Designing a minibinder against a Marichromatium DUF4224 protein

An arginine in a loop, with more arginines close by, marks the binding site on the DUF4224 domain-containing protein from Marichromatium. The binder is a helical miniprotein of 87 residues. All structures and binding effects described here are computed, and none is measured.

Target sequence: MSAFLSEEDIKRMTKRVRPSAQRRALDRMGVRYLTRPDGRPIVARATIEHSVTERSISPEPNWSAL

Starting binder sequence: MDIDDFEKLSPKEQLRVIERYIDAFSKVSRADADIYIEHLLDLMEVAKDEKAARRLFKKSEAGRDIVNFAKKHSSKSLLNDVLSAVN

The predicted pose of the binder on its target:
């Protein structure tokens, strides 16, 4: 698994094709990126993994105890 | 229309879609205008006949309205993208 998002991943994430539009979308999302000499963004996979929202799932009560 | 569905269209179908998007800009809310323009430019970028797509944009009265909107209201980055499309 690559340390960086693929071009397809960035397209899906930003819903943009043009490099400048991809960078504008990443800026709006607060996602850090490096910029290649050709203008395309590079995003580390770890950068987006830290944004995963973990929902607390309450354990169900122990119905046997009731 | 998303980009993946657009890329499946024939060149002529793509140009009809682009023309409809350009012409419908007058009906787009001010709040949605920048995102609409970004999407239109992406469609033009991936069109199989890019030169024809540019000609449609450049000859259109609605295309001129898009340029004027970007000059007044859009970020410099988006304005530069719009200006690149008409050159």
């Amino acid at each position: 698994m690559s340390a960086f998002l693929s071009e397809e991943d960035i397209k899906r994430m930003t819903k943009r094709v043009r490099p400048s539009a991809q960078r504008r979308a990443l800026d709006r999302m607060g996602v850090r990126y490096l910029t290649r000499p050709d203008g395309r963004p590079i995003v580390a996979r770890a950068t987006i993994e830290h944004s995963v929202t973990e929902r607390s799932i309450s354990p169900e009560p122990n119905w046997s105890a009731l | 229309m998303d980009i993946d569905d657009f890329e499946k269209l024939s060149p002529k179908e793509q140009l009809r879609v682009i023309e409809r998007y350009i012409d419908a800009f007058s009906k787009v809310s001010r709040a949605d205008a920048d995102i609409y323009i970004e999407h239109l430019l992406d469609l033009m970028e991936v069109a199989k006949d890019e030169k024809a797509a540019r000609r449609l944009f450049k000859k259109s009265e609605a295309g001129r309205d898009i340029v004027n909107f970007a000059k007044k209201h859009s970020s410099k980055s988006l304005l530069n993208d719009v200006l690149s499309a008409v050159n």

In the starting model, binder helix 3 runs along the target loop containing Arg16, Val17 and Arg18, while binder helix 6 meets the target helix carrying Ser20 and Arg24. Each step mutates the incumbent, the best binder so far, and its mutations carry forward only if the variant is superior.

Step 1 changes aspartate 4 to valine and aspartate 81 to methionine, and the variant is inferior by the score. Binder Asp4, in helix 1, has no stable partner, but Asp81 in helix 6 forms salt bridges with target Arg18 and Arg24 and a hydrogen bond to target Ser20. Methionine has no charge to offer, which may be why the variant cannot be placed reliably on the target.

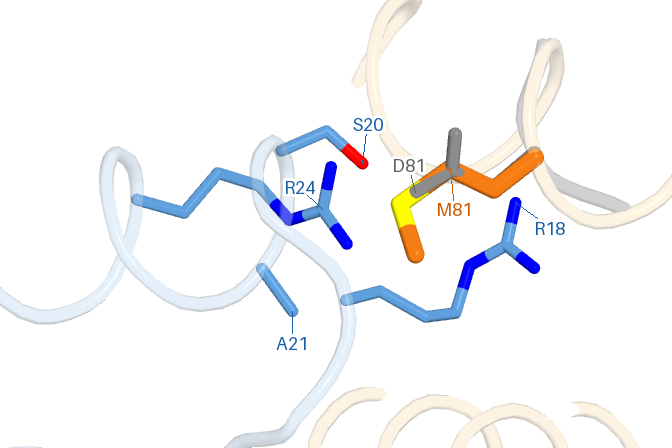
Aspartate 81 to methionine, overlaid on the incumbent's pose, with the old side chain gray, the new one orange and target Arg18, Ser20 and Arg24 blue. Each close-up shows one of several predicted models, with close polar atoms joined by dashes; only those that persist from model to model count as bonds in the text.

Step 2, histidine 39 to tyrosine with glutamate 45 to glutamine, is also inferior. In binder helix 3, His39 hydrogen-bonds to target Arg16 and Glu45 pairs with target Arg18. Either the larger ring or the lost charge could be responsible, and the predicted complex is too uncertain to show new contacts.

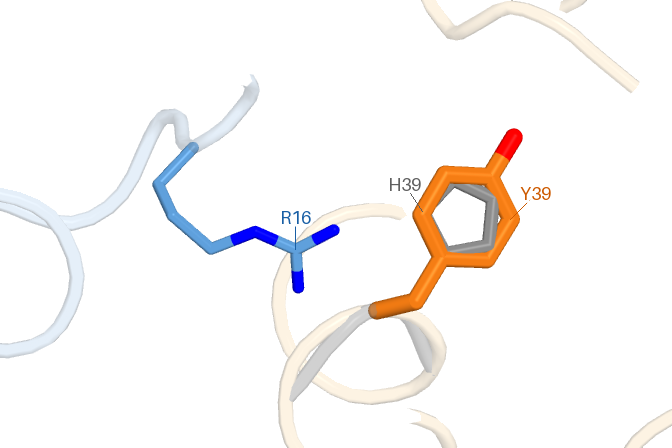
Histidine 39 to tyrosine, overlaid beside target Arg16.

Step 3 combines isoleucine 3 to tyrosine, leucine 78 to serine and aspartate 81 to phenylalanine. By the score it is inferior. Binder Ile3 rests against target Val17, and binder Leu78 against target Arg24. The mutations resize both side chains and remove the salt bridges of binder Asp81, so the lack of a dependable pose has several possible causes.

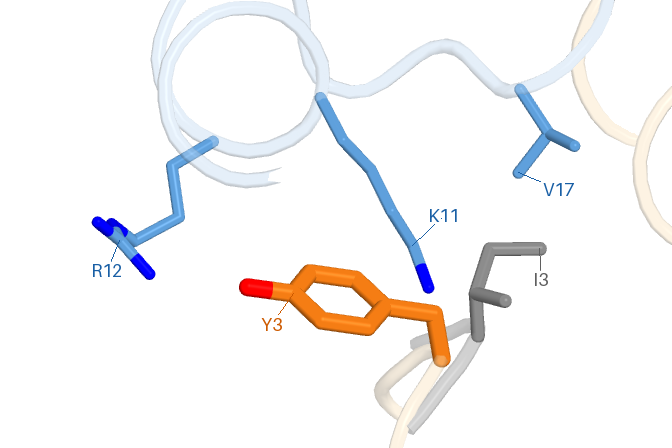
Isoleucine 3 to tyrosine, overlaid near target Lys11, Arg12 and Val17.

In step 4, glutamate 7 to histidine and aspartate 42 to glutamate give an inferior design. Binder Glu7 only grazes target Lys11. Binder Asp42 pairs with target Arg16 and hydrogen-bonds to the target backbone at Val17 and Arg18. Such bonds demand precise distances, so an extra methylene may spoil the fit even with the charge intact, though no clear pose confirms this.

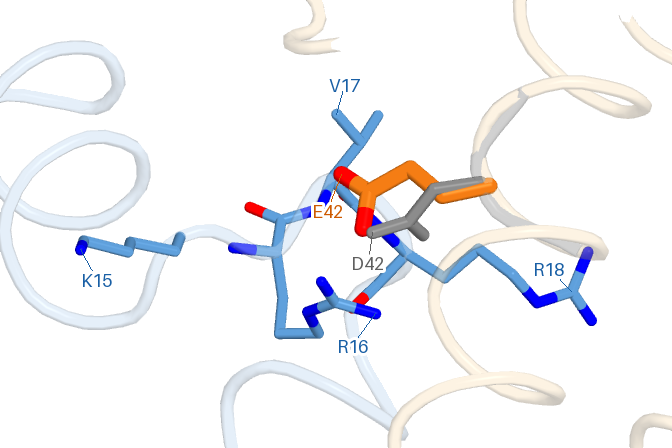
Aspartate 42 to glutamate, overlaid on the target loop from Lys15 to Arg18.

Step 5 takes glutamate 38 to arginine, aspartate 42 to alanine and glutamate 45 to glutamine, and proves inferior by the score. Binder Glu38 forms salt bridges with target Arg24 and Arg28. Removing three acids from helix 3 and adding a positive charge probably turns attraction toward repulsion, and the binder's placement becomes uncertain.

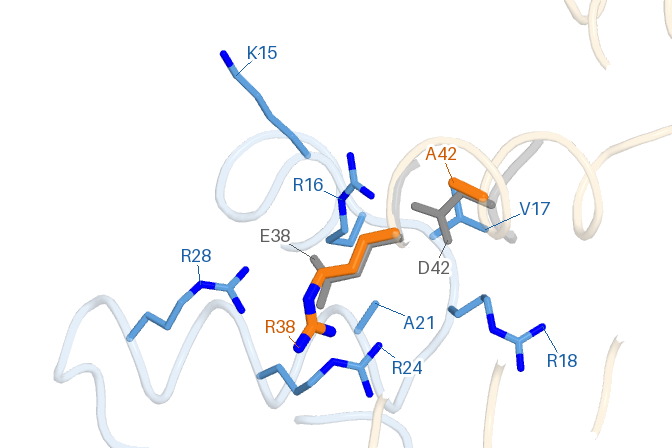
Glutamate 38 to arginine and aspartate 42 to alanine, overlaid among target Arg16, Arg18, Arg24 and Arg28.

Step 6 pairs histidine 39 to phenylalanine with glutamate 45 to lysine. The result is inferior, with no trustworthy pose. Phenylalanine cannot make histidine's hydrogen bond to target Arg16, and lysine would bring a like charge to target Arg18. Both are plausible costs.

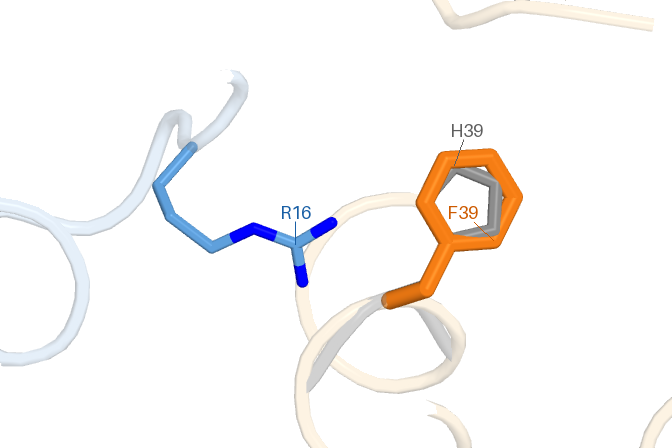
Histidine 39 to phenylalanine, overlaid next to target Arg16.

With isoleucine 3 to tyrosine and glutamate 38 to asparagine, step 7 is inferior to the incumbent. A bulky ring replaces the compact side chain on target Val17, and a neutral amide replaces the acid serving target Arg24 and Arg28. The model leaves the new contacts unresolved.

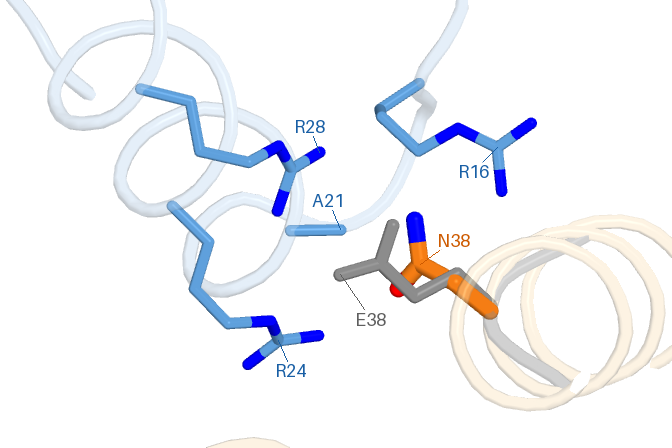
Glutamate 38 to asparagine, overlaid near target Arg16, Arg24 and Arg28.

Step 8 changes glutamate 38 to valine and leucine 78 to glutamine, and is inferior by the score. Both original residues touch target Arg24, one supplying charge and the other a nonpolar surface. Weakening both kinds of support may explain why no convincing complex emerges.

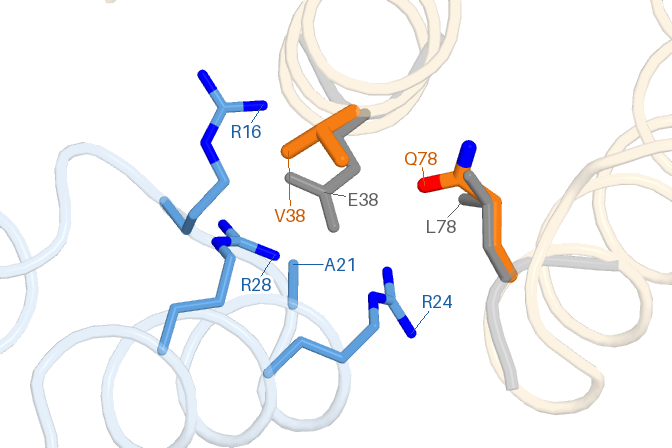
Glutamate 38 to valine and leucine 78 to glutamine, overlaid with target Arg16, Arg24 and Arg28.

Step 9, isoleucine 3 to valine with leucine 41 to lysine, comes out inferior and lacks a reliable pose. Valine has less reach toward target Val17. Binder Leu41, in helix 3, only brushes target Arg18, but a lysine there could be near enough to repel it.

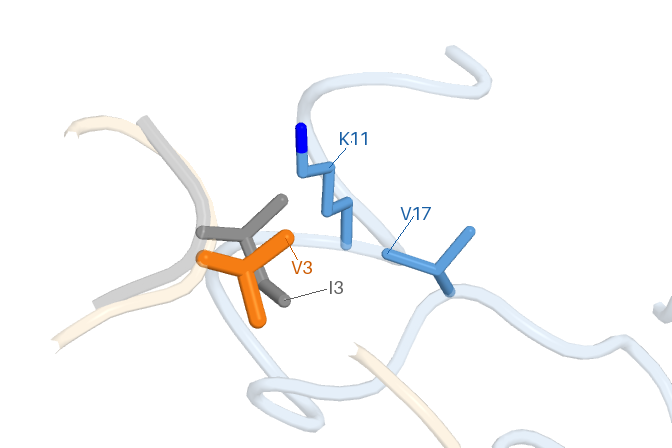
Isoleucine 3 to valine, overlaid near target Lys11 and Val17.

In step 10, glutamate 45 to arginine and aspartate 81 to glutamate make the design inferior by the score. Both original acids pair with target Arg18. One charge is now reversed and the other sits on a longer side chain, and either might account for the uncertain placement.

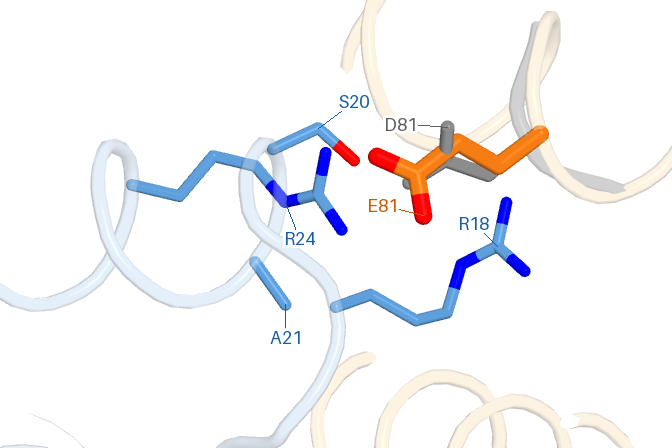
Aspartate 81 to glutamate, overlaid by target Arg18, Ser20 and Arg24.

Step 11 joins serine 75 to tyrosine with aspartate 81 to glutamate, and it too is inferior. Binder Ser75, in a loop, hardly reaches target Arg24. Neither variant with binder Glu81 docks convincingly, which suggests that the shorter acid fits better, although that mutation is never tested alone.

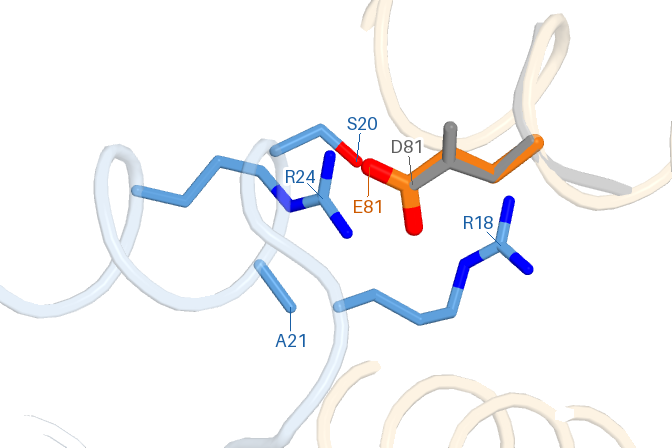
Aspartate 81 to glutamate, overlaid with target Arg18, Ser20, Ala21 and Arg24.

Step 12 takes isoleucine 35 to alanine, glutamate 38 to aspartate and histidine 39 to glutamine. It is superior by the score and becomes the incumbent. The pose shifts, and where binder Ile35 only skims target Arg16 and Arg28, Ala35 makes a backbone hydrogen bond to Arg16. Binder Asp38 keeps the salt bridge to target Arg24, trades Arg28 for Arg18, and moves its backbone hydrogen bond from Arg16 to Arg18. Binder Gln39 preserves histidine's hydrogen bond to target Arg16.

Target Arg18 also gains packing from binder Leu41 and a salt bridge from binder Asp42, while losing its backbone bond to Asp42 and its salt bridge to binder Glu45. Smaller side chains may let helix 3 settle better against the loop, but the three mutations cannot be credited separately.

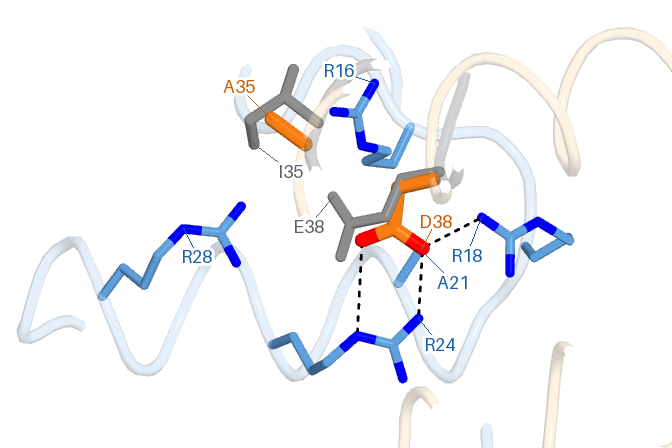
Glutamate 38 to aspartate and isoleucine 35 to alanine, with target Arg16, Arg18, Arg24 and Arg28.

Step 13, aspartate 42 to serine with glutamate 45 to methionine, is far inferior by the score and has no dependable pose. Binder Glu45 now merely leans on target Arg18, whereas binder Asp42 pairs with target Arg16 and Arg18 and bonds to the backbone of Val17. Losing Asp42 is therefore the likelier cause, since serine is short and uncharged.

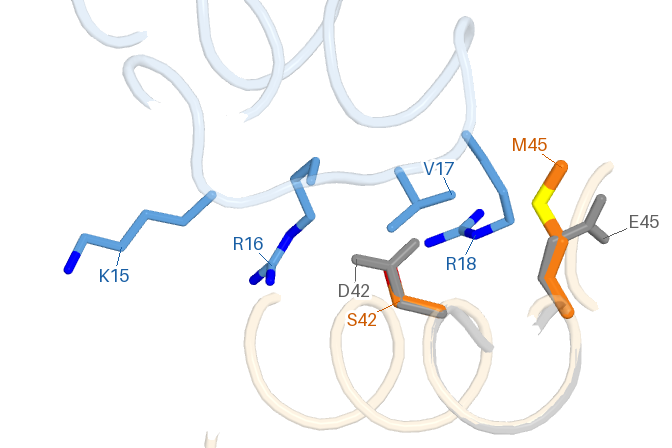
Aspartate 42 to serine and glutamate 45 to methionine, overlaid along target Lys15 to Arg18.

Step 14 changes aspartate 2 to glutamate and alanine 24 to asparagine. The variant is superior, and both mutations are kept. Binder Asp2, in the opening loop, has no lasting contact, but the longer Glu2 reaches target Lys15 to form a salt bridge, a plausible source of the gain. Binder position 24, in helix 2, has no regular partner in either model. Elsewhere, binder Asp38 now touches target Ala21, and binder Asp42 regains its bond to the backbone of target Arg18 while giving up its salt bridge with Arg16.

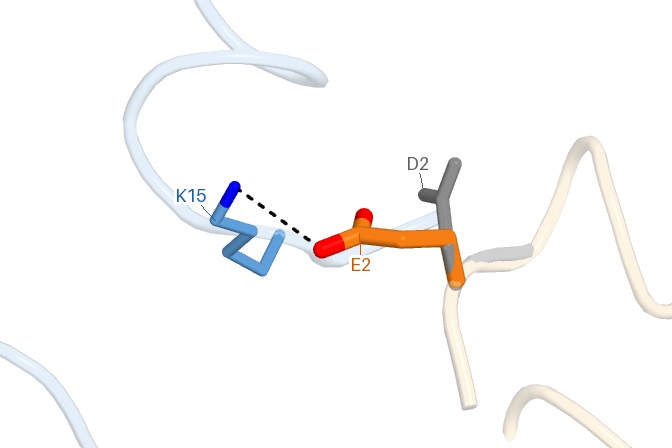
Aspartate 2 to glutamate beside target Lys15, with the old binder laid onto the new pose.

In step 15, aspartate 4 to glutamate and aspartate 32 to tyrosine yield a far inferior design that cannot be placed with confidence. Neither original residue holds a steady contact with the target, so the contacts do not explain this result.

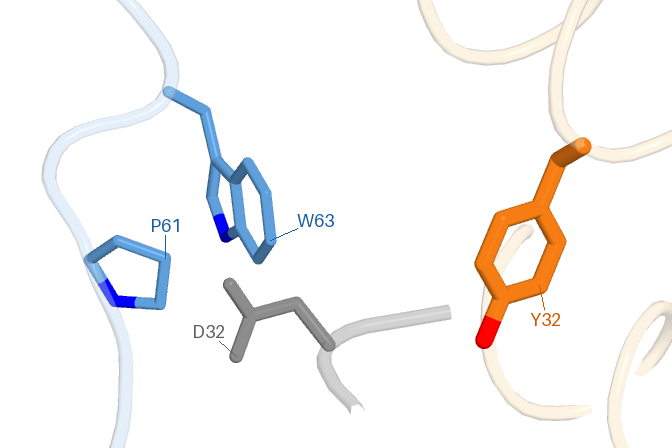
Aspartate 32 to tyrosine, overlaid near target Pro61 and Trp63.

Step 16 combines glutamate 45 to valine with serine 77 to glutamate. Superior by the score, it takes over as the incumbent. Binder Val45 still lies against target Arg18, so this pose appears not to need an acid there. In binder helix 6, Ser77 offers a hydrogen bond to target Arg24, whereas Glu77 forms salt bridges with target Arg23 and Arg24 and rests on Ser20. The added charge pairing probably helps, though it is not isolated. Binder Met1 also gains a backbone hydrogen bond to target Ser64.

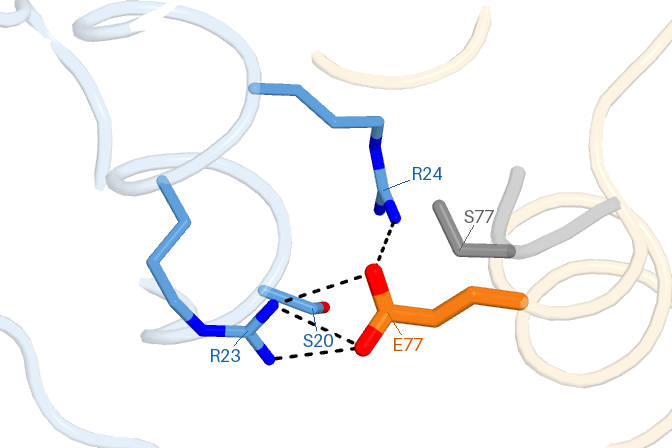
Serine 77 to glutamate, with target Ser20, Arg23 and Arg24.

Step 17, aspartate 38 to asparagine with leucine 78 to tryptophan, is far inferior. Asparagine matches the shape of binder Asp38 but cannot form its salt bridges to target Arg18 and Arg24. Tryptophan may also crowd Arg24 where leucine fits, and the model offers no firm pose to separate these explanations.

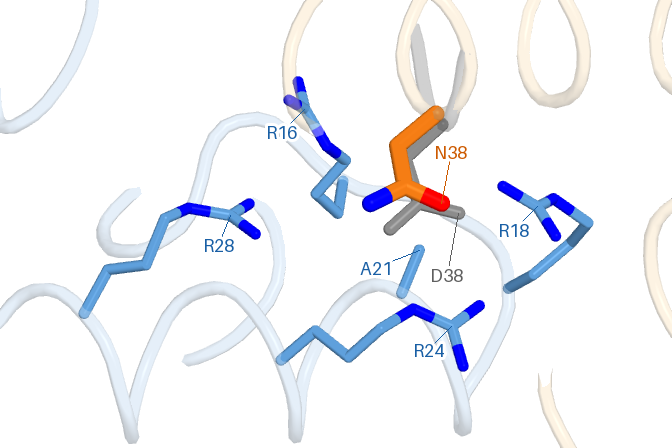
Aspartate 38 to asparagine, overlaid among target Arg16, Arg18, Ala21 and Arg24.

Step 18 changes glutamate 50 to lysine and arginine 55 to lysine. It is about level by the score, so the incumbent stays. Both positions are in binder helix 4 and engage the target neither before nor after. Contacts from binder Met1, Asp32 and Glu77 to target Ser64, Trp63 and Ser20, respectively, disappear without evident cost.

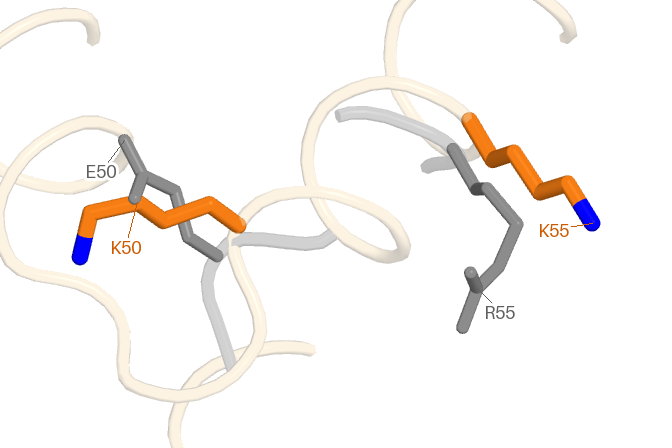
Glutamate 50 to lysine and arginine 55 to lysine, with no target residue close enough to draw.

Step 19, glutamate 7 to lysine with lysine 76 to proline, is roughly equal to the incumbent and is not kept. These positions, in binder helices 1 and 6, have no stable target partner in either design. Binder Met1 loses its bond to target Ser64, and binder Tyr21 and Asp32 lose their packing against target Trp63, suggesting that these contacts contribute little.

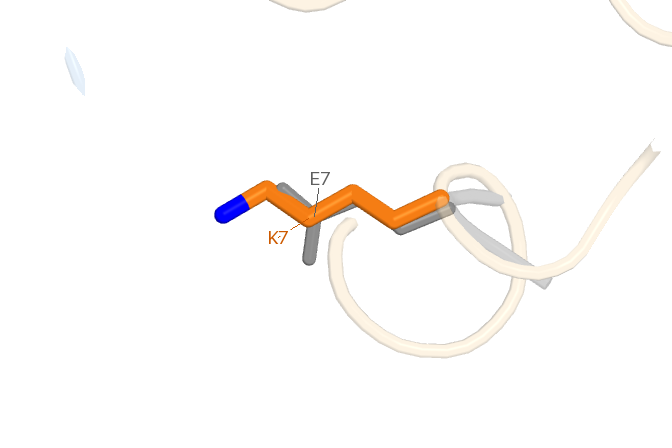
Glutamate 7 to lysine, with no target residue near enough to be shown.

The best design is the one from step 16: MEIDDFEKLSPKEQLRVIERYIDNFSKVSRADADAYIDQLLDLMVVAKDEKAARRLFKKSEAGRDIVNFAKKHSSKELLNDVLSAVN

It is far superior to the start by the score, and its interface is predicted with confidence. It carries Ala35, Asp38 and Gln39 from step 12, Glu2 and Asn24 from step 14, and Val45 and Glu77 from step 16. In its model, binder Tyr21, Asn24, Val28, Asp32, Tyr36 and Gln39 also pack against a target patch formed by Pro61, Trp63 and Leu66.

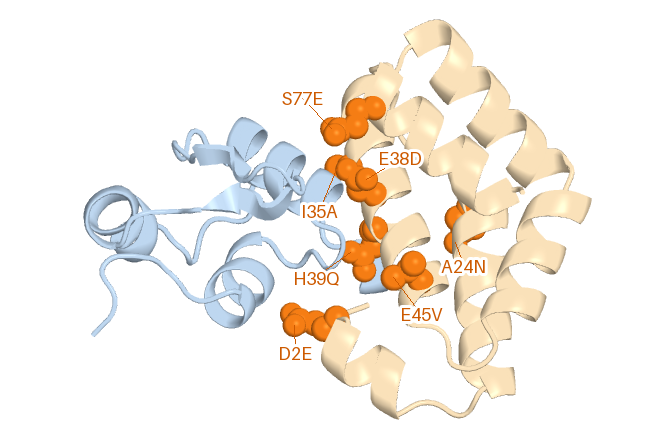
The whole final complex, with the target pale blue, the binder pale orange and side chains that differ from the start as orange spheres.

The predictions favor a binder that meets this target's positive charges with acids of suitable length. At the core, binder Asp38, Asp42 and Asp81 surround target Arg18, with Asp38 and Asp81 also engaging target Arg24 and Asp42 holding the loop backbone. Longer glutamates suit the edges, with binder Glu2 reaching target Lys15 and binder Glu77 reaching target Arg23 and Arg24. The favored binder also has a small residue at 35, a hydrogen-bonding glutamine at 39, and aliphatic side chains at 3, 41, 45, 46 and 78 against target Val17, Arg18 and Arg24.

The predictions disfavor variants that neutralize binder positions 38, 42 or 81, lengthen the acids at 42 or 81, put positive charge at 38, 41 or 45, or introduce large aromatic rings at 3, 32, 39, 75 or 78. Because every step changes more than one residue, each of these preferences is inferred from combinations.